Minibinder edits at the surface of TabA

The starting design is an 84-residue minibinder that rests its second and third helices against loops and strands of its target, the toxin-antitoxin biofilm protein TabA. All structures here are computed, and each effect on binding is a prediction from the modelled interface rather than a measurement.

Starting design: DKRVKEVEQRVKEHKKEAKKRVEKRFGGEAAKEETEFLNSVLDALAKALLKAYGKKDKNGKVTIDEAGFKFAMLQFDDFFDQYI

TabA sequence: MILDTLSNAAKYAGLKVGISEAFGFLDQPGLADLEDGKYEILGDRVFALVQRRSGRKIEGALLEGHRRYIDIQYVISGEESMGWSPREGLASSVEYNQEKDLEFFEGEPESIVRVPPTGFAVFLPSDAHLPLIGSGPIHKVVVKVAVG

Co-folded model of the target and the binder:
């Protein structure tokens, strides 16, 4: 996984085709004024999900994973922490669904990281994650970048 | 206890709504596969919430206090809104 701030995002542009476009979307003026919803950046290869959610307790939350997309989870405002574990060796609690690009795992996250406003975490298919840990309102953008 | 049964009832309600939404979007076999996935997710979530917020009495029955129940229901409904 990667944990950094938007001001340092340029050094990750070579990670995958579409990463530059993803960070360009996050760096736009008025990002915080966008309504919740899905925004296409490069068709189905790169798209953003703008979300205003309440933070949740880690207790009872599930580790999740994706196989077809990289997650860039960017915090606009609020206090969000995210759980992380390496995907290798996790026991499945819900089998992979191809339509949703989603699976769930048993176990507690190996690490928990705070992602500050203007910060982002990148989760690859090798990373299991558990988002939205917090006690108040969280305003965030999840950008999906296709791996293939 | 009564609150554990309410969690179980909420699972049934969410499964019915999930099936209804899936059947509007998919036909036949695809609708069946998506419904089975969402049911598995709802079952896994309910199990995780009862494990996290519940406790066992001397007979091994799971109970949940009022505060734990409120948090579990908020997380369950938030998950449904996010993934269903």
């Amino acid at each position: 996984m990667i944990l950094d701030t938007l001001s340092n995002a340029a050094k990750y542009a070579g990670l995958k085709v579409g990463i530059s476009e993803a960070f360009g979307f996050l760096d736009q003026p008025g990002l915080a004024d966008l309504e919740d919803g899905k925004y296409e950046i490069l068709g189905d290869r790169v798209f953003a999900l703008v979300q205003r959610r309440s933070g949740r307790k880690i207790e009872g939350a599930l580790l999740e994973g994706h196989r077809r997309y990289i997650d860039i989870q960017y915090v606009i405002s609020g206090e969000e922490s995210m759980g992380w574990s390496p995907r290798e060796g996790l026991a499945s609690s819900v089998e992979y669904n191809q339509e949703k690009d989603l699976e769930f795992f048993e176990g507690e996250p190996e690490s928990i990281v705070r992602v500050p406003p203007t910060g982002f975490a990148v989760f690859l298919p090798s990373d299991a994650h558990l988002p939205l840990i917090g006690s108040g309102p969280i305003h965030k953008v999840v950008v999906k970048v296709a791996v293939g | 206890d009564k609150r554990v049964k309410e969690v179980e009832q909420r699972v049934k309600e969410h499964k019915k709504e999930a099936k209804k939404r899936v059947e509007k979007r998919f036909g036949g076999e695809a609708a069946k596969e998506e419904t089975e996935f969402l049911n598995s997710v709802l079952d896994a979530l309910a199990k995780a919430l009862l494990k996290a917020y519940g406790k066992k009495d001397k007979n091994g029955k799971v109970t949940i206090d009022e505060a734990g129940f409120k948090f579990a229901m908020l997380q369950f409904d938030d998950f449904f809104d996010q993934y269903i």

On helix 2, binder F37 lies against target V94, N97, K100 and L102, and binder V41 meets target V94 and F104. Further along, binder A48 and L49 cover target G60, while binder A52 and Y53 lean on target E59. On helix 3, binder F71 and Q75 engage target K57, binder F79 and Y83 rest on target F104, and Y83 also hydrogen-bonds to target E64.

What does L38->Y do on the binder's helix 2? It leaves predicted affinity about the same. Leucine only grazes target K100, whereas tyrosine lies against that lysine and hydrogen-bonds to it. A bond to a flexible lysine may be worth little when water can serve as a partner instead. The edit is not kept.

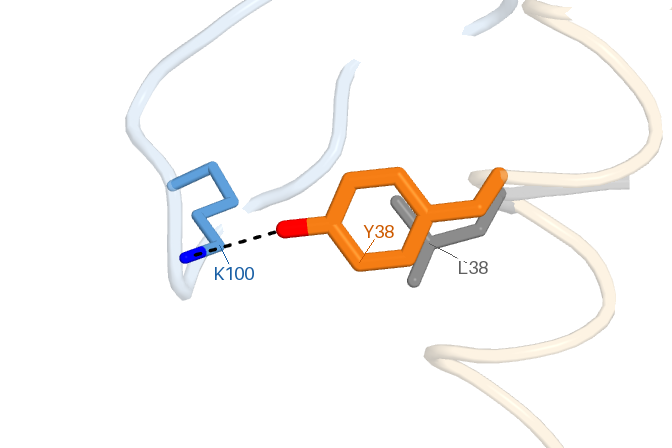
Binder L38->Y beside target K100, with the old side chain in gray, the new one in orange and the target in blue. Dashes in these pictures mark polar contacts in a single prediction; a bond that most other predictions lack is treated as absent in the text.

How does the design fare with E34->M and F37->M, both on helix 2? The pair is predicted to diminish binding. Beforehand, binder E34 skims target N97, E99 and K100, and the F37 ring sits among target V94, N97, K100 and L102. The edited binder cannot be placed reliably, so its contacts are unknown. A flexible methionine may replace a broad ring poorly, but the step does not separate the edits, and both are dropped.

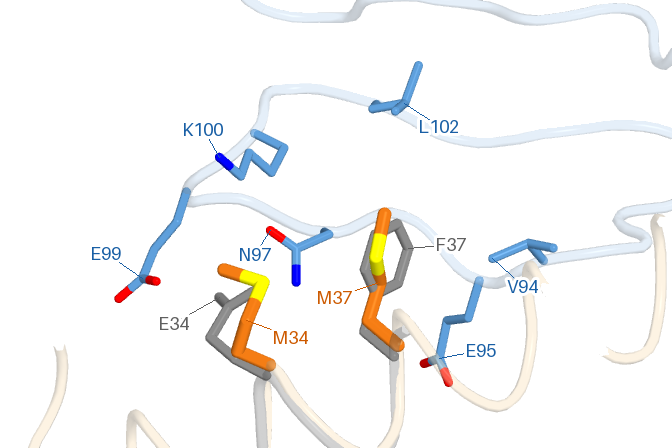
Binder F37->M and E34->M with target V94, N97, E99, K100 and L102.

What follows from S40->K and Y53->E on the same helix? Together they are computed to be roughly neutral. Binder position 40 brushes target V94 as either serine or lysine. Binder Y53 rests on target E59, which the replacement glutamate hardly reaches, so that packing may be dispensable. The starting design remains the best design so far.

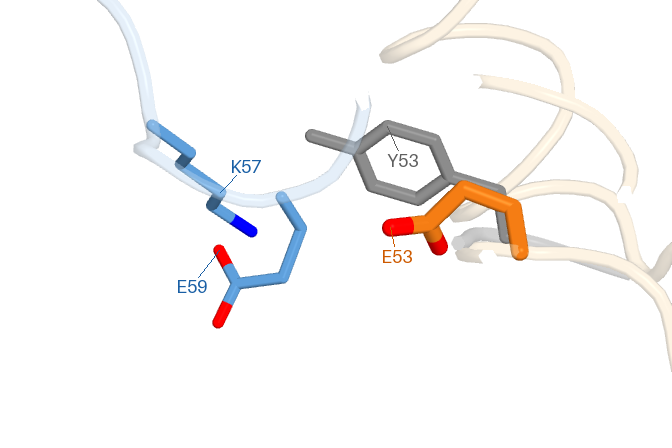
Binder Y53->E near target K57 and E59.

What is the effect of S40->Y with A48->H, again on helix 2? Predicted affinity decreases sharply. Binder S40 has only a glancing contact with target V94, while A48 sits directly on target G60. No dependable arrangement emerges for the edited complex. Glycine lets a helix approach closely, and histidine may disturb that fit, although the tyrosine could also be responsible. Neither edit is kept.

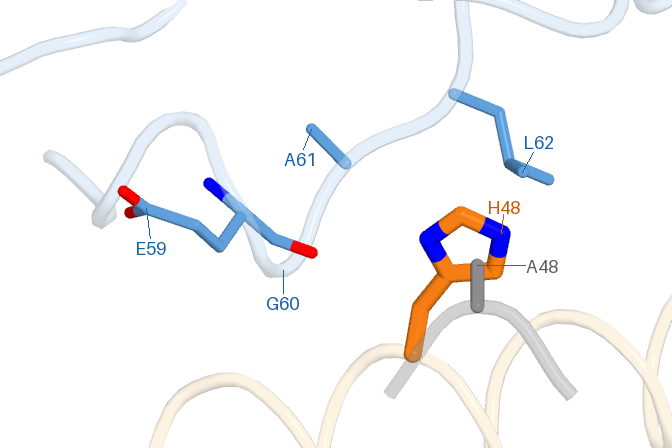
Binder A48->H beside target E59, G60, A61 and L62.

How does Q75->D on helix 3 affect the design? Predicted binding is essentially unchanged. The binder's glutamine hydrogen-bonds to the backbone of target K57, whereas the shorter aspartate loses that bond and just grazes target R56. That bond appears not to be decisive here. Q75 stays.

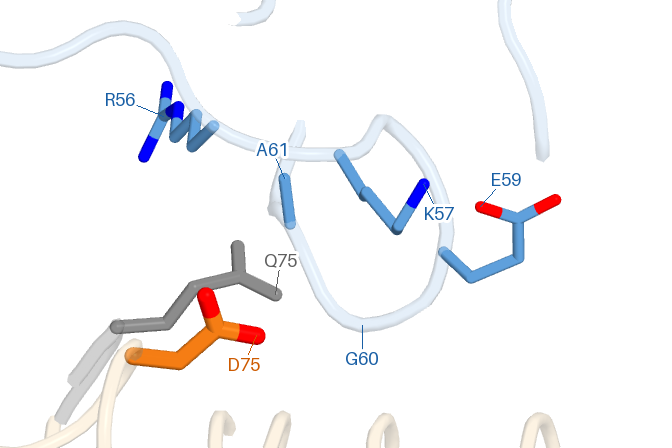
Binder Q75->D with target R56, K57, E59, G60 and A61.

What happens with R25->Y on helix 1 and E34->S on helix 2? The computed effect is about neutral. Neither residue at binder position 25 keeps in contact with TabA, and serine gives up E34's faint contacts with target N97, E99 and K100. Elsewhere, the backbone of binder D81 gains a hydrogen bond to target R53, without evident net benefit. The edits are set aside.

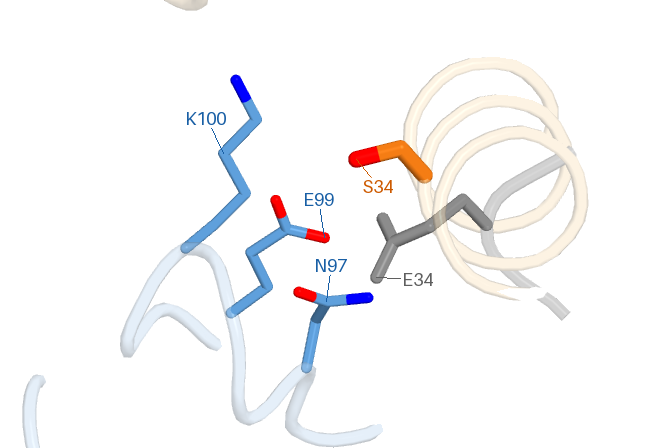
Binder E34->S near target N97, E99 and K100.

What comes of combining F37->W and S40->K on helix 2? This step is predicted to boost binding. Tryptophan retains the phenylalanine's partners, extends to target E95 and F104, and hydrogen-bonds to the E95 backbone, something a phenylalanine ring cannot do. Binder K40 trades serine's light touch on target V94 for a salt bridge with target E95, and binder Y83 settles against target E64. Gripping E95 by both backbone and charge plausibly helps, though neither edit is tested alone. Both enter the best design so far.

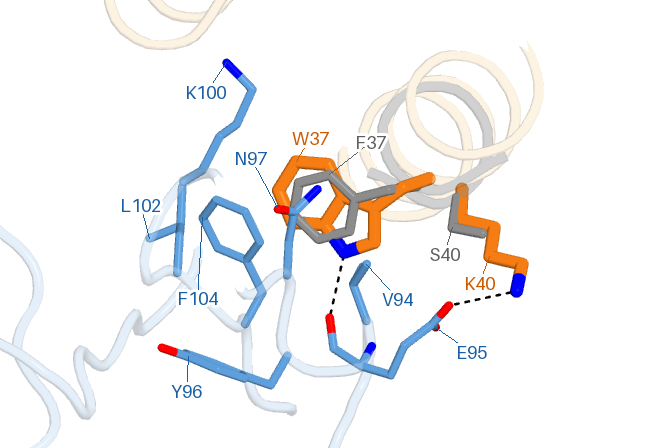
Binder F37->W and S40->K among target V94, E95, N97, K100, L102 and F104.

What does A52->R do near the end of helix 2? It is computed to be unfavorable. Like alanine, arginine lies against target E59, and it adds hydrogen bonds to the backbone of target E59 and A61 and a salt bridge with target E108. Among other shifts, binder F26 leaves target E99 and binder E34 loses a hydrogen bond to target N97. Accommodating the long side chain may unsettle the wider interface, but the contacts give no clear explanation. A52 stays.

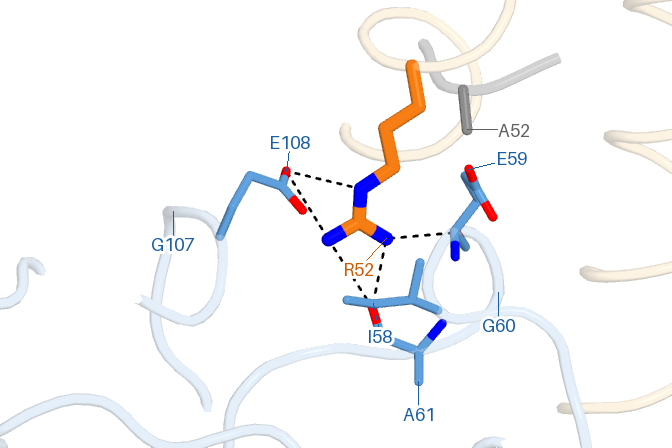
Binder A52->R with target E59, G60, A61 and E108.

How do F26->K, in a binder loop, and Y53->E, on helix 2, play out? Predicted affinity holds about level. Binder position 26 swaps packing against target E99 for a salt bridge with it. Position 53 gives up its packing and backbone hydrogen bond at target E59 for a salt bridge with target K57. Losses elsewhere, including binder F79's contact with target F104, may offset the new charge pairs. Neither edit is carried forward.

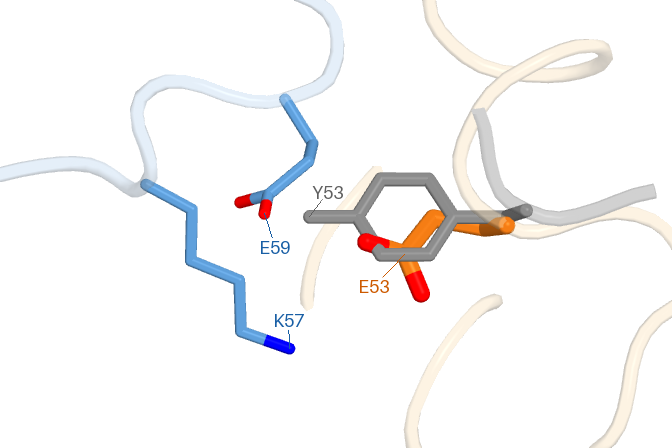
Binder Y53->E alongside target K57 and E59.

What is the result of L38->Q with K40->W on helix 2? The pair is predicted to diminish binding greatly. Binder position 38 scarcely reaches target K100 either way. Tryptophan at 40 loses the salt bridge with target E95 and only skims target V94 and E95. Binder W37 also stops packing against E95, and binder Y83 loses a backbone hydrogen bond to target K100. A loosened hold on E95 is a likely cause, though the glutamine may contribute. Both edits are dropped.

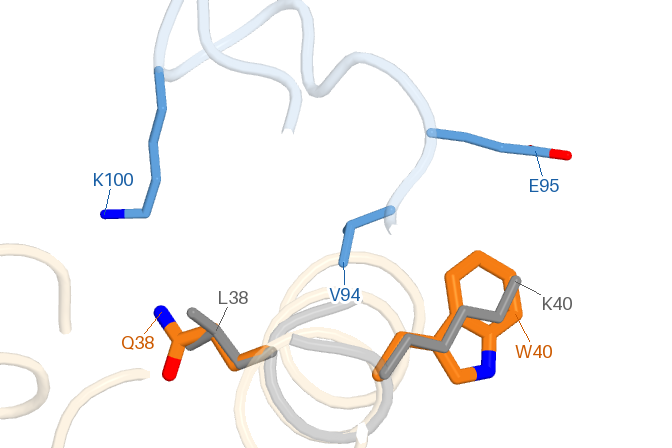
Binder K40->W and L38->Q near target V94, E95 and K100.

What do F71->I and L74->K do on helix 3? Predicted affinity increases markedly. Isoleucine rests on target K57 as phenylalanine does. Binder L74 has no lasting target contact, while lysine just reaches target S54, and binder Q82 gains a hydrogen bond to target R53. A smaller side chain and a more polar one may seat the helix better along this polar stretch, but such modest contact changes do not fully explain the size of the effect. The two edits join the best design so far together.

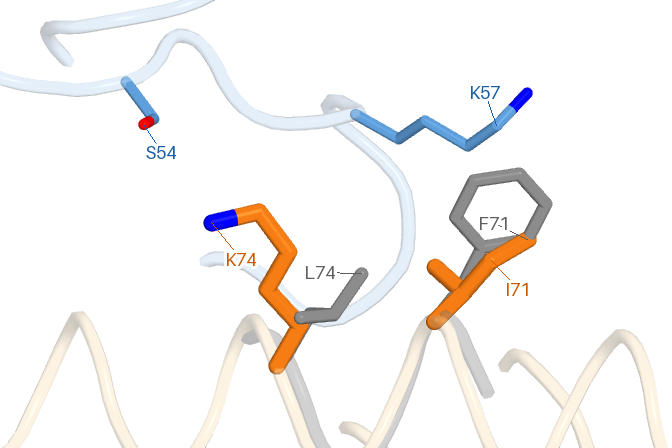
Binder F71->I and L74->K beside target S54 and K57.

How does the design respond to L45->A in the middle of helix 2? The edit is computed to be favorable. Both leucine and alanine make only slight contact with target G60 and L62, and binder W37 loses its contact with target F104, so the contacts do not account for the gain. Less bulk may let the helix sit more comfortably by the target loop. A45 is carried forward.

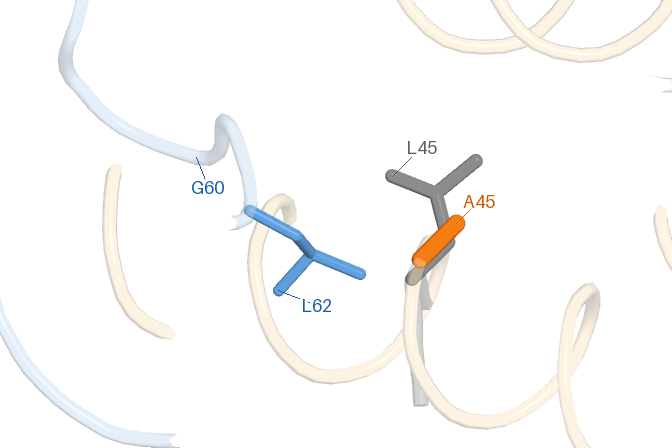
Binder L45->A near target G60 and L62.

What about E34->K on helix 2 with Q82->M on helix 3? There is little change in predicted binding. Binder position 34 exchanges a hydrogen bond to target N97 for packing and a salt bridge with target E99, which binder F26 no longer rests on. Methionine replaces Q82's hydrogen bond to target R53 with packing against target R53 and L132. These look like even trades, and the best design so far stands.

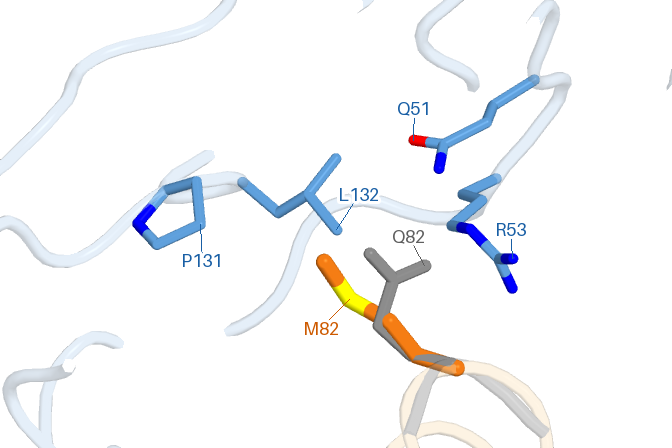
Binder Q82->M with target Q51, R53, P131 and L132.

Where do A48->Y on helix 2 and I84->G at the binder's tail lead? Predicted affinity decreases. Tyrosine keeps alanine's contact with target G60, adds target L62 and hydrogen-bonds to target E106, while glycine loses isoleucine's faint contact with target K100. The added contacts do not explain the decline. Bulk over G60 may carry a cost, or glycine may loosen the end of helix 3. Neither edit is kept.

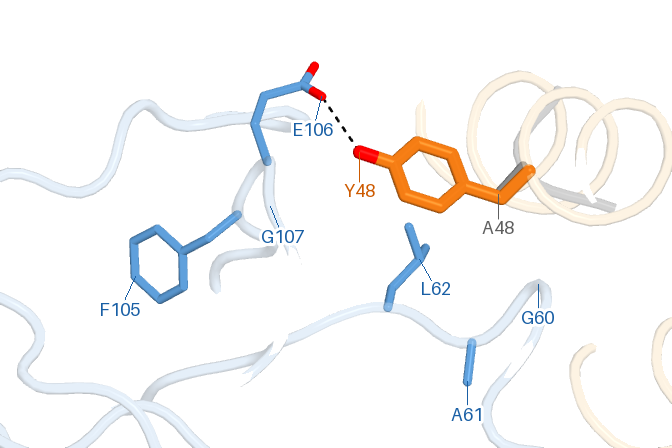
Binder A48->Y beside target G60, L62 and E106.

What happens when D78->G on helix 3 accompanies I84->V at the tail? The pair is computed to be about neutral. Glycine removes binder D78's slight contact with target S54, and valine grazes target K100 much as isoleucine does. A hydrogen bond from binder K74 to target S54, present in the best design so far, also disappears, suggesting that it is not essential. The edits are set aside.

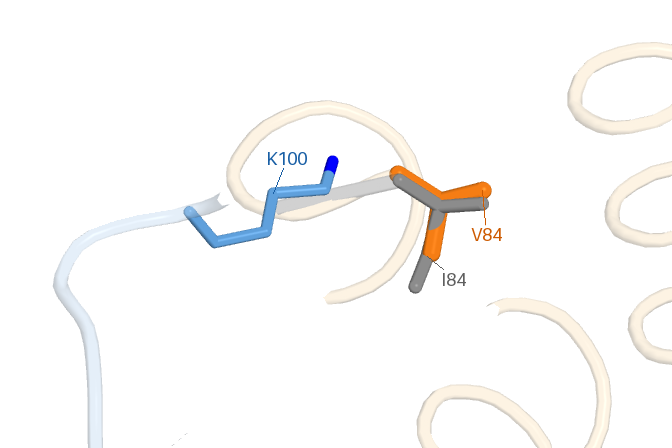
Binder I84->V near target K100.

What does R25->V do on helix 1? Predicted affinity stays about where it is. Neither arginine nor valine holds a contact with TabA, which fits a position outside the working interface. Binder R25 stays.

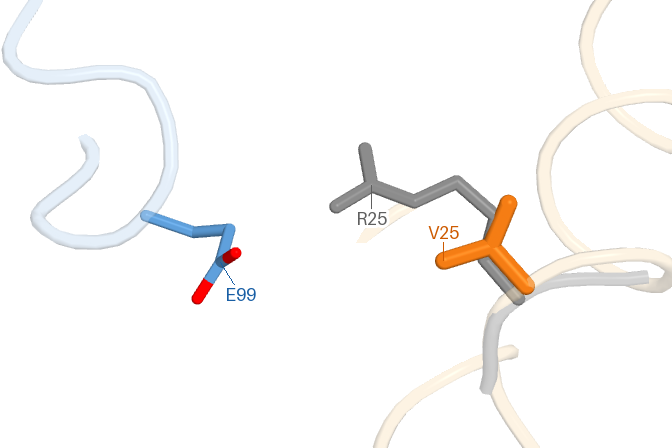
Binder R25->V with target E99.

The best design overall carries F37->W, S40->K, L45->A, F71->I and L74->K. Its interface is modelled with confidence, and it is predicted to bind far better than the starting design.

Final design: DKRVKEVEQRVKEHKKEAKKRVEKRFGGEAAKEETEWLNKVLDAAAKALLKAYGKKDKNGKVTIDEAGFKIAMKQFDDFFDQYI

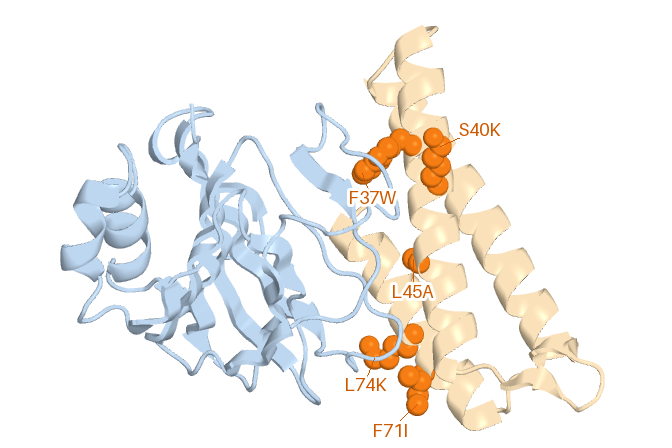
The whole final complex, with TabA in pale blue, the binder in pale orange and the side chains that differ from the start as orange spheres.

Against TabA, the predictions favor a large aromatic side chain with a hydrogen-bond donor at binder position 37, paired with a positive charge at 40, so that W37 covers the target patch around V94 and L102 while K40 pairs with target E95. Hydrophobic binder V41, F79 and Y83 gather on target F104, with Y83 also bonding to target E64. Facing the target loop from E59 to L62, alanine is favored at binder positions 45, 48 and 52. Along target R53 to K57, the favored combination is a compact hydrophobic residue at binder 71 and lysine at 74, with Q75 and Q82 supplying hydrogen bonds that appear replaceable.

The predictions argue against bulk at binder 45 and 52 and, less certainly because those edits come in pairs, against rings at 48, methionine at 37 and aromatic residues at 40. They give little reason to add a hydrogen bond or salt bridge for its own sake, since a local gain can come with losses elsewhere along the two helices.